# Side-chain requirements for a nanobody against a Sphingobium DUF3168 protein

A surface rich in alanine offers a binder little to grip. The site considered here, on a DUF3168 domain-containing protein from Sphingobium, combined small nonpolar helical side chains with exposed backbone and scattered charges, so a binder had to cover the former while leaving the polar groups paired or solvated.

Target sequence: MDMQQALRHRIRSSHAVAAIAGTKVDWGNRTGLPAVSLIIVSGDLAQHMKGTQALQFARVQADCWAATYAEAKALADAVIAACLPRALVEGVLFRTASATLPRDLGEQTSTVYIHRKQTDLTIRYSLP

Starting nanobody (VHH): EVQLVESGGRLVRTGGSLRLSCAASGSTFSIDRMGWFRQAPGKEREVVALINLEGGFTWHADFVKGRFTISRDNAKNTVYLQMNSLKPEDTAVYYCAARGKYSDSRYWGQGTQVTVSS

In silico complex, binder last:
């Protein structure tokens, strides 16, 4: 079971995310505009060795990229909405997540005025 | 290269209905999303509704849910915005937009004015 694969699938399967960004949801670098890029910034590794149902934790940075502010905001809201509820996705049991208020990082990432809304997702999950 | 042509904007009364159309032409195989944005005087441009052309998934902003519906002509690269229960705060220039499938390219129409009066 791979939490990263399940989380990406969960976000990509959101109708709102699909409408805004299509399939452009990836770990690492963005693959389009609009797009979502995901990076694990911290998490529990050793604790999940204690059992298949042990609660595990990951903090995931989601960057929501778009050519306009309005789309970046809409994409960030959609990503948060896709991740908050409890869900079973590809063999991963996601608990209710939390998210930070999306931060504006402006156009620092490109000379073409690309907007970036960043939220940190607290992902709690267990593997069956 | 893609060109977008909006039509249908006009003056309507509060509570009225209006349908906007946007026809895409040119290299339309190279786009994978269309949508509607609006901008009122003195306000930021805001996204109203989007449709992914590959799967038909739609998204609507909360301020228009239940009143506006984006749709697509299955046989054409034309999208519509059905606007019901119009309010004065819906007054804006409405822009059609399309996203490039293989690049960061974005295409915009010239806009069509919608004015909602009391």
């Amino acid at each position: 079971m791979d939490m990263q694969q399940a989380l990406r699938h969960r976000i990509r399967s959101s109708h709102a995310v699909a409408a805004i960004a299509g399939t452009k949801v990836d770990w690492g670098n963005r693959t389009g505009l609009p797009a979502v890029s995901l990076i694990i910034v911290s998490g529990d590794l050793a604790q999940h060795m204690k059992g298949t149902q042990a609660l595990q934790f990951a903090r995931v940075q989601a960057d929501c990229w778009a050519a306009t502010y309005a789309e970046a905001k809409a994409l960030a809201d959609a990503v948060i909405a896709a991740c908050l509820p409890r869900a079973l996705v590809e063999g991963v049991l996601f608990r209710t997540a939390s998210a930070t208020l999306p931060r504006d990082l402006g156009e620092q990432t490109s000379t073409v005025y690309i907007h970036r809304k960043q939220t940190d997702l607290t992902i709690r999950y267990s593997l069956p | 290269e893609v060109q977008l042509v909006e039509s249908g904007g006009r003056l309507v009364r509060t509570g009225g209905s209006l349908r906007l159309s946007c026809a895409a032409s040119g290299s339309t195989f190279s786009i994978d999303r269309m949508g509607w944005f609006r901008q009122a005087p003195g306000k930021e441009r805001e996204v109203v509704a989007l449709i992914n052309l590959e799967g038909g998934f739609t998204w609507h902003a909360d301020f228009v849910k239940g009143r506006f519906t984006i749709s697509r002509d299955n046989a054409k690269n034309t999208v519509y915005l059905q606007m019901n229960s119009l309010k004065p705060e819906d007054t804006a220039v409405y822009y059609c937009a399309a996203r490039g499938k293989y690049s960061d390219s974005r295409y915009w129409g010239q806009g069509t004015q919608v004015t909602v009066s009391s």

Residues are numbered sequentially along each chain, not by an antibody scheme. All structures and effects on binding were computed, and are plausible estimates rather than measurements. Each candidate was made from, and compared with, the best design so far, termed the reference.

## CDR3 and the CDR2 edge

The first candidate carried D104Y in CDR3, where the aspartate formed a salt bridge with target R30 and lay against target L33. The replacement sharply reduced predicted affinity. No reliable binding pose emerged, possibly because a bulky, neutral tyrosine could not reproduce the charge pair.

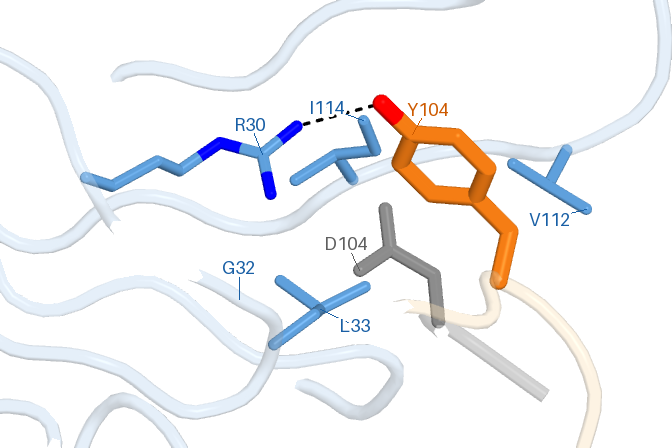
D104Y near target R30, G32 and L33, with the old side chain in gray, the new one in orange and target residues in blue. In every panel, a dashed line is a polar contact in that particular model; only those that persist from model to model count as bonds in the text.

The next candidate combined F57N, T58F and K101D. In CDR2, F57 covered target H15, A18 and A19, and T58 grazed A19; in CDR3, the K101 backbone hydrogen-bonded to target K24. Predicted affinity was greatly diminished versus the reference. The complex could not be modelled with confidence, and the loss could not be assigned to one replacement.

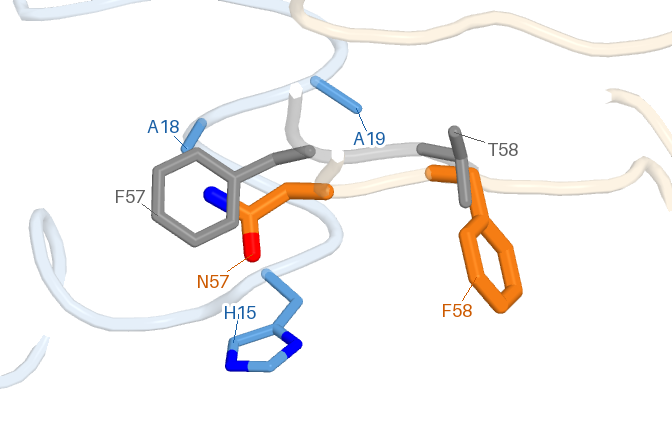
F57N and T58F beside target H15, A18 and A19.

F57S alone removed the aromatic ring that rested on target H15, A18 and A19. This variant's modelled binding outperformed the starting design, and it became the reference. Serine still contacted A18 and A19, suggesting that a small polar residue sufficed at this edge of the helix.

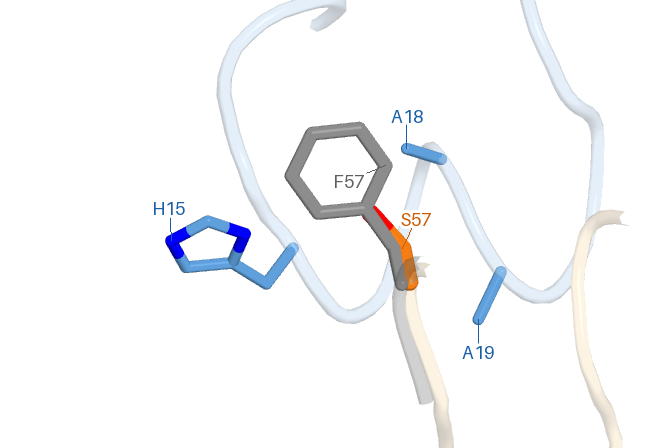
F57S beside target H15, A18 and A19.

K101R altered the CDR3 residue whose backbone bonded to target K24. Set against the reference, its predicted binding was judged equivalent, and it was not retained. Arginine only brushed K24, and apparently neither basic side chain offered an advantage.

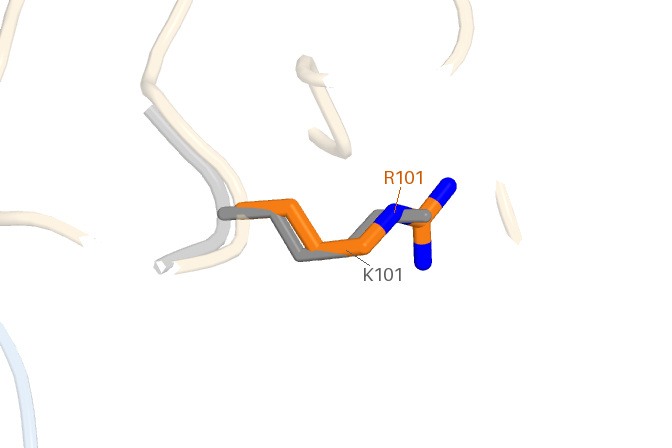
K101R, with no target residue near enough to be drawn.

## The central patch and surrounding loops

L50R, R99Q and R106L were introduced together. Binder L50 in CDR2 rested on target I20, while in CDR3 R99 hydrogen-bonded to the backbone of target A21 and P34, and R106 paired with target E71. The binder ended up with far worse predicted binding. No dependable pose was found; placing a charge against I20 and removing polar contacts could both have contributed.

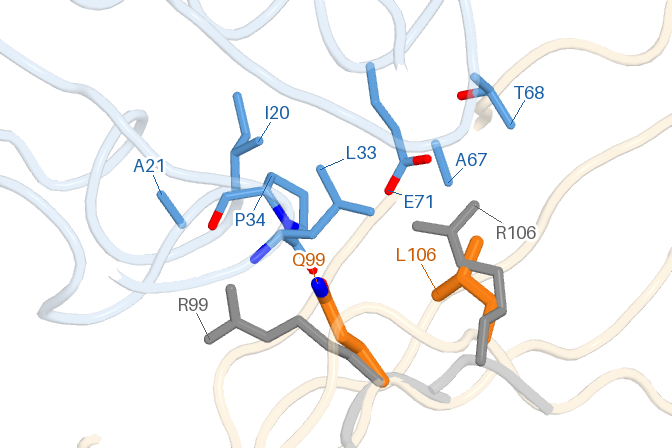
R99Q and R106L, overlaid on the reference pose, near target A21, P34 and E71.

Another candidate joined S30I in CDR1 and L53T in CDR2, both at positions without persistent target contacts, to K101R at the backbone contact with target K24. These replacements strongly reduced predicted affinity and left the binding geometry uncertain. Because K101R alone had been neutral, suspicion fell on the other two.

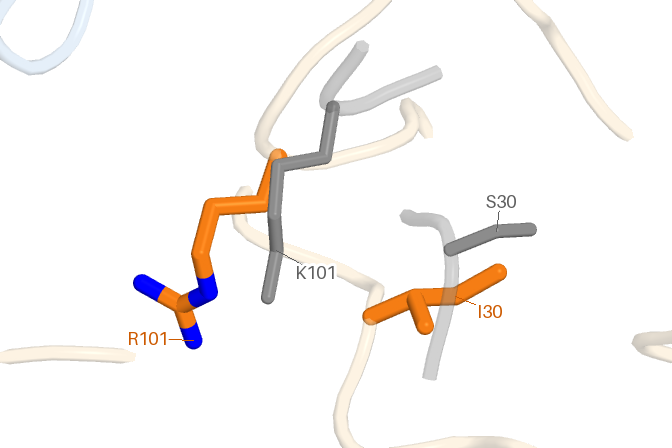
K101R and S30I, with no target residue within drawing distance.

W59Y, R99E and D104N followed. Binder W59 in CDR2 lay across target A16, I20 and A74, R99 bonded to the target backbone, and D104 paired with target R30. Computed affinity fell far below that of the reference, and no convincing complex was obtained. The smaller ring, the reversed charge and the neutralized aspartate were all possible causes.

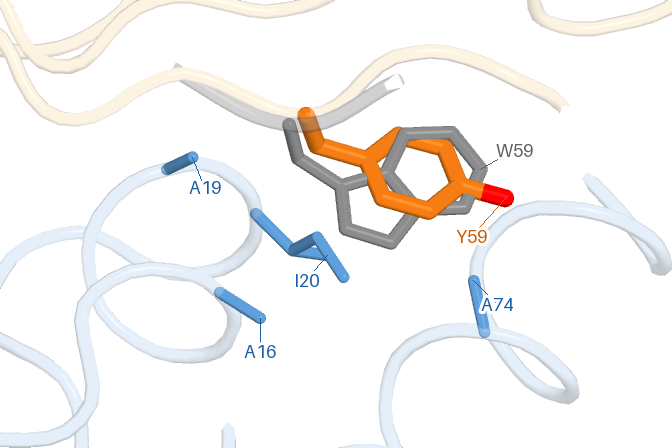
W59Y among target A16, A19, I20 and A74.

Within CDR2, N52L and S57H were combined with W59Y. N52 had hydrogen-bonded to the backbone of target A18, S57 had touched A18 and A19, and W59 had covered the nonpolar patch around target I20. Modelled binding greatly underperformed the reference, with no trustworthy pose. A leucine side chain cannot supply the asparagine's hydrogen bond, although that effect was not separated from the others.

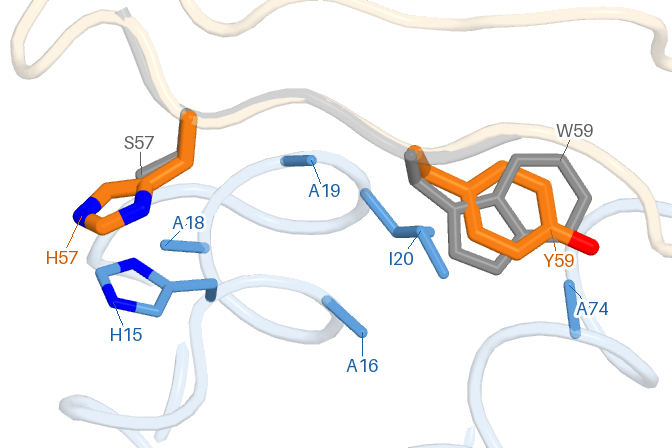
S57H and W59Y, superimposed on the reference pose, with target H15, A19, I20 and A74.

L50R was then examined alone, replacing the leucine that sat against target I20. Its predicted binding was judged far worse, and the nanobody could not be placed reliably. A long, charged side chain was probably ill suited to this nonpolar contact, which could by itself have accounted for the earlier loss with R99Q and R106L.

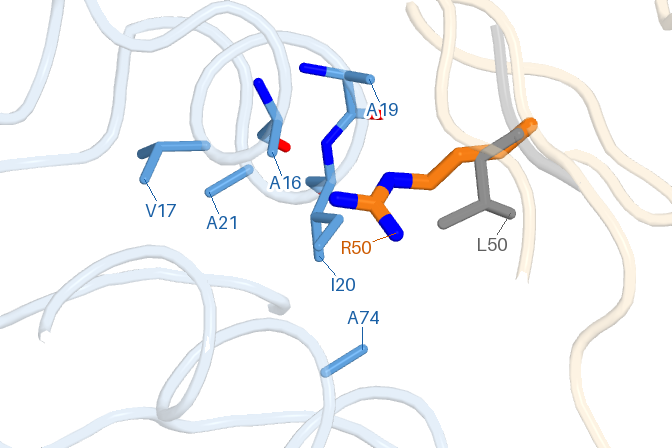
L50R, laid onto the reference pose, near target A19, I20 and A21.

## CDR3 and the periphery

T58E, R99Y and R106P changed a glancing contact with target H15 and A19, the hydrogen bonds to target A21 and P34, and a salt bridge with target E71, respectively. The binder was expected to bind about as well as before, and the reference was unchanged. Y99 lay against P34 and E71 and hydrogen-bonded to E71, while P106 made no lasting contact and E58 remained marginal. Binder R33 exchanged its contacts with P34 and E71 for a position against target A21, near K24, and S57 lost contact with target A18. Tyrosine may have partly compensated for the lost salt bridges.

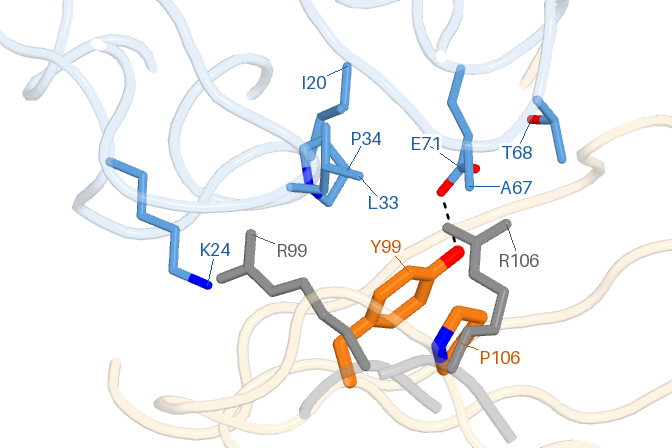
R99Y and R106P near target K24, P34 and E71.

S30I was tested singly, at a CDR1 serine with no sustained target contact. The replacement greatly reduced predicted affinity. Isoleucine made no sustained contact either, so the interface did not explain the result, but this replacement might have sufficed for the earlier loss with L53T and K101R.

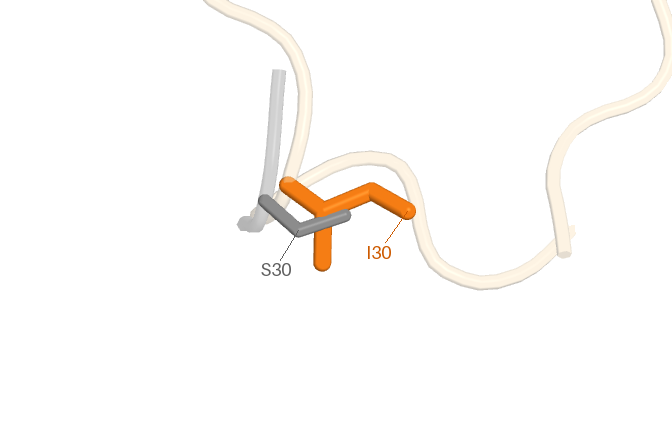
S30I, with no target residue close enough to appear.

D104V replaced the aspartate that engaged target R30 and L33. Predicted affinity was much diminished, and no pose was well defined. With both tyrosine and valine disfavored, the likeliest inference was that this position needed its negative charge opposite R30.

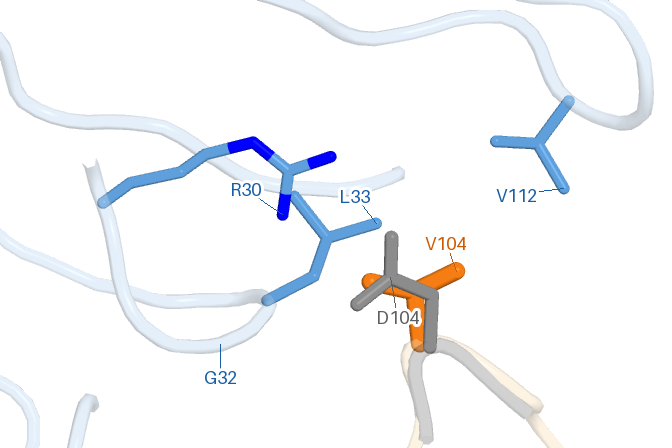
D104V, overlaid on the reference pose, beside target R30, G32 and L33.

E54D, R99L and K101R were applied together. Binder E54 in CDR2 had no stable partner on the target, R99 bonded to the backbone of target A21 and P34, and the K101 backbone bonded to target K24. The variant's predicted binding far outperformed the reference, and all three replacements were carried forward.

L99 rested on P34, R101 kept the backbone bond, and D54 remained without a stable partner. Elsewhere, binder D32 gained a salt bridge with target K24, binder R33 traded target P34 and E71 for A19 and A21, and S57 no longer lay against target A18. A nonpolar leucine against proline and the new charge pair were both plausible benefits, but no single replacement could be credited.

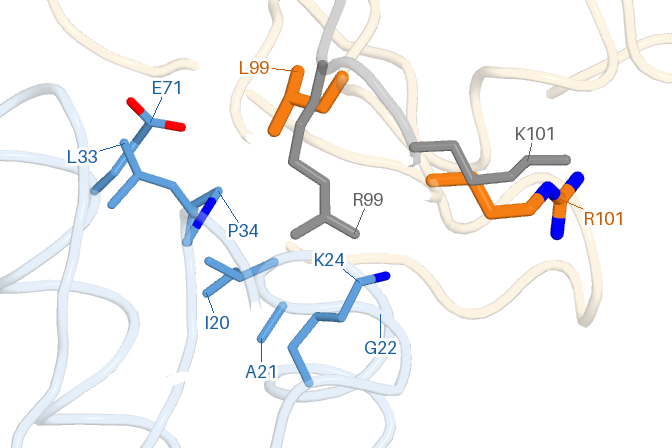
R99L and K101R near target A21, K24, P34 and E71.

## The helix-facing residues and loop margins

L50V, N52I and R106W affected the leucine on target A19 and I20, the asparagine bonded to target A18, and the arginine paired with target E71. Compared with the new reference, computed binding was judged far worse. No credible pose resulted, perhaps because one nonpolar side chain was shortened while polar interactions were removed.

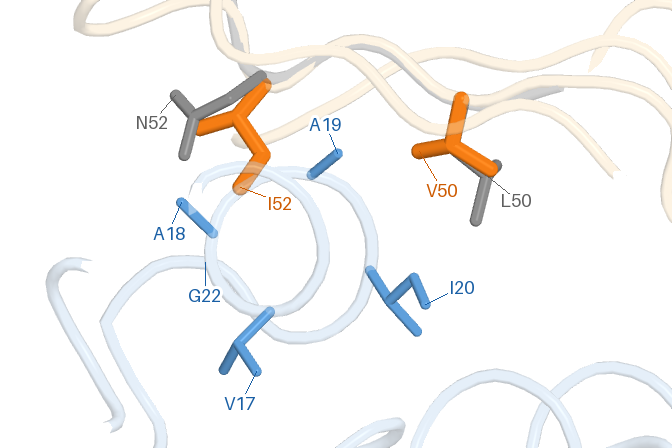
N52I and L50V, superimposed on the reference pose, beside target A18, A19 and I20.

D54E, G55T and S57I all lay in CDR2. Of the original residues only S57 consistently met the target, by now touching and hydrogen-bonding to H15. The binder ended up with much weaker predicted binding. I57 still touched H15 but lacked the hydrogen bond, and binder R33 and N52 lost their packing against target A19 and A18, respectively. Added bulk or the loss of a flexible glycine may have unseated the loop.

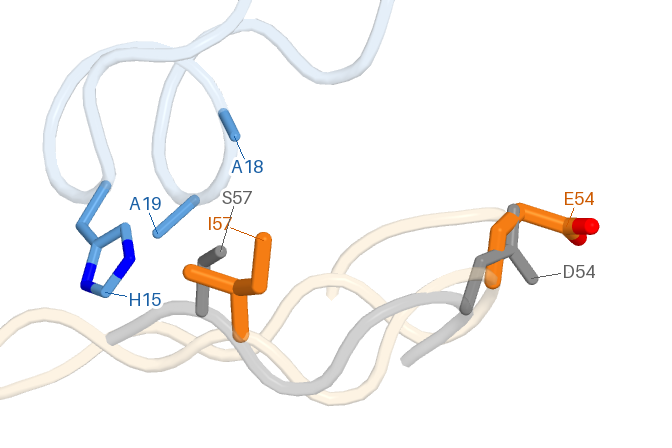
S57I and D54E, with target H15, A18 and A19.

F29S, R101K and S105N altered the residue whose backbone bonded to target K24, along with CDR1 and CDR3 positions lacking regular contacts. The replacements were neutral with respect to predicted affinity and were not adopted. K101 only skimmed K24, and S29 and N105 formed no regular contacts, again suggesting that lysine and arginine were nearly interchangeable at position 101.

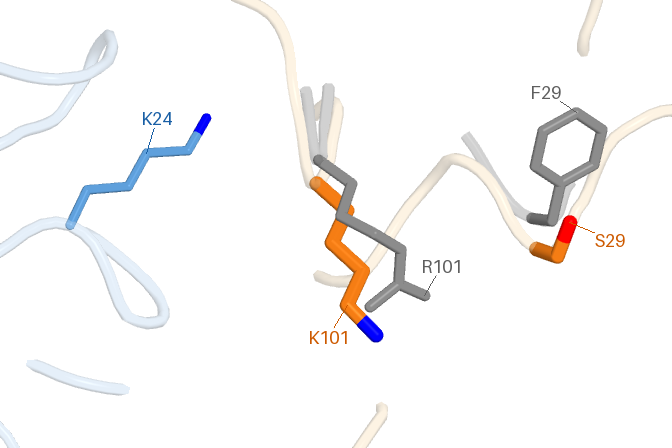
R101K and F29S, with target K24.

## The assembled interface

The best design carried E54D, F57S, R99L and K101R. Its interface was modelled with confidence, and it was predicted to bind far better than the starting nanobody.

Final sequence: EVQLVESGGRLVRTGGSLRLSCAASGSTFSIDRMGWFRQAPGKEREVVALINLDGGSTWHADFVKGRFTISRDNAKNTVYLQMNSLKPEDTAVYYCAALGRYSDSRYWGQGTQVTVSS

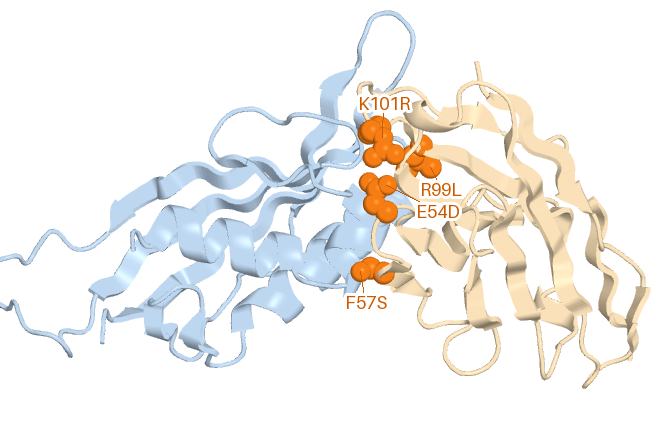
The final complex, with the target in pale blue, the binder in pale orange and side chains that differ from the start as orange spheres.

The predictions favored a nonpolar center, with binder L50 and W59 covering target I20 and nearby alanines, and L99 on target P34. Around it lay complementary charges: binder D104 with target R30, D32 with target K24, and R106 with target E71. Binder R33 and N52 hydrogen-bonded to the target backbone, while framework F37 and V47 met the helix bearing target A70 and E71.

Single replacements gave the clearest support for an acidic residue at binder position 104, leucine over arginine at 50, and serine over phenylalanine at 57. Position 101 accepted either lysine or arginine, and the arginines at 99 and 106 were dispensable in certain combinations; N52 and W59 were changed only alongside other residues. The predictions argued against introducing positive charge beside target I20, removing the partner of target R30, crowding the CDR2 edge, or placing isoleucine at binder position 30, even though that residue made no persistent contact with the target.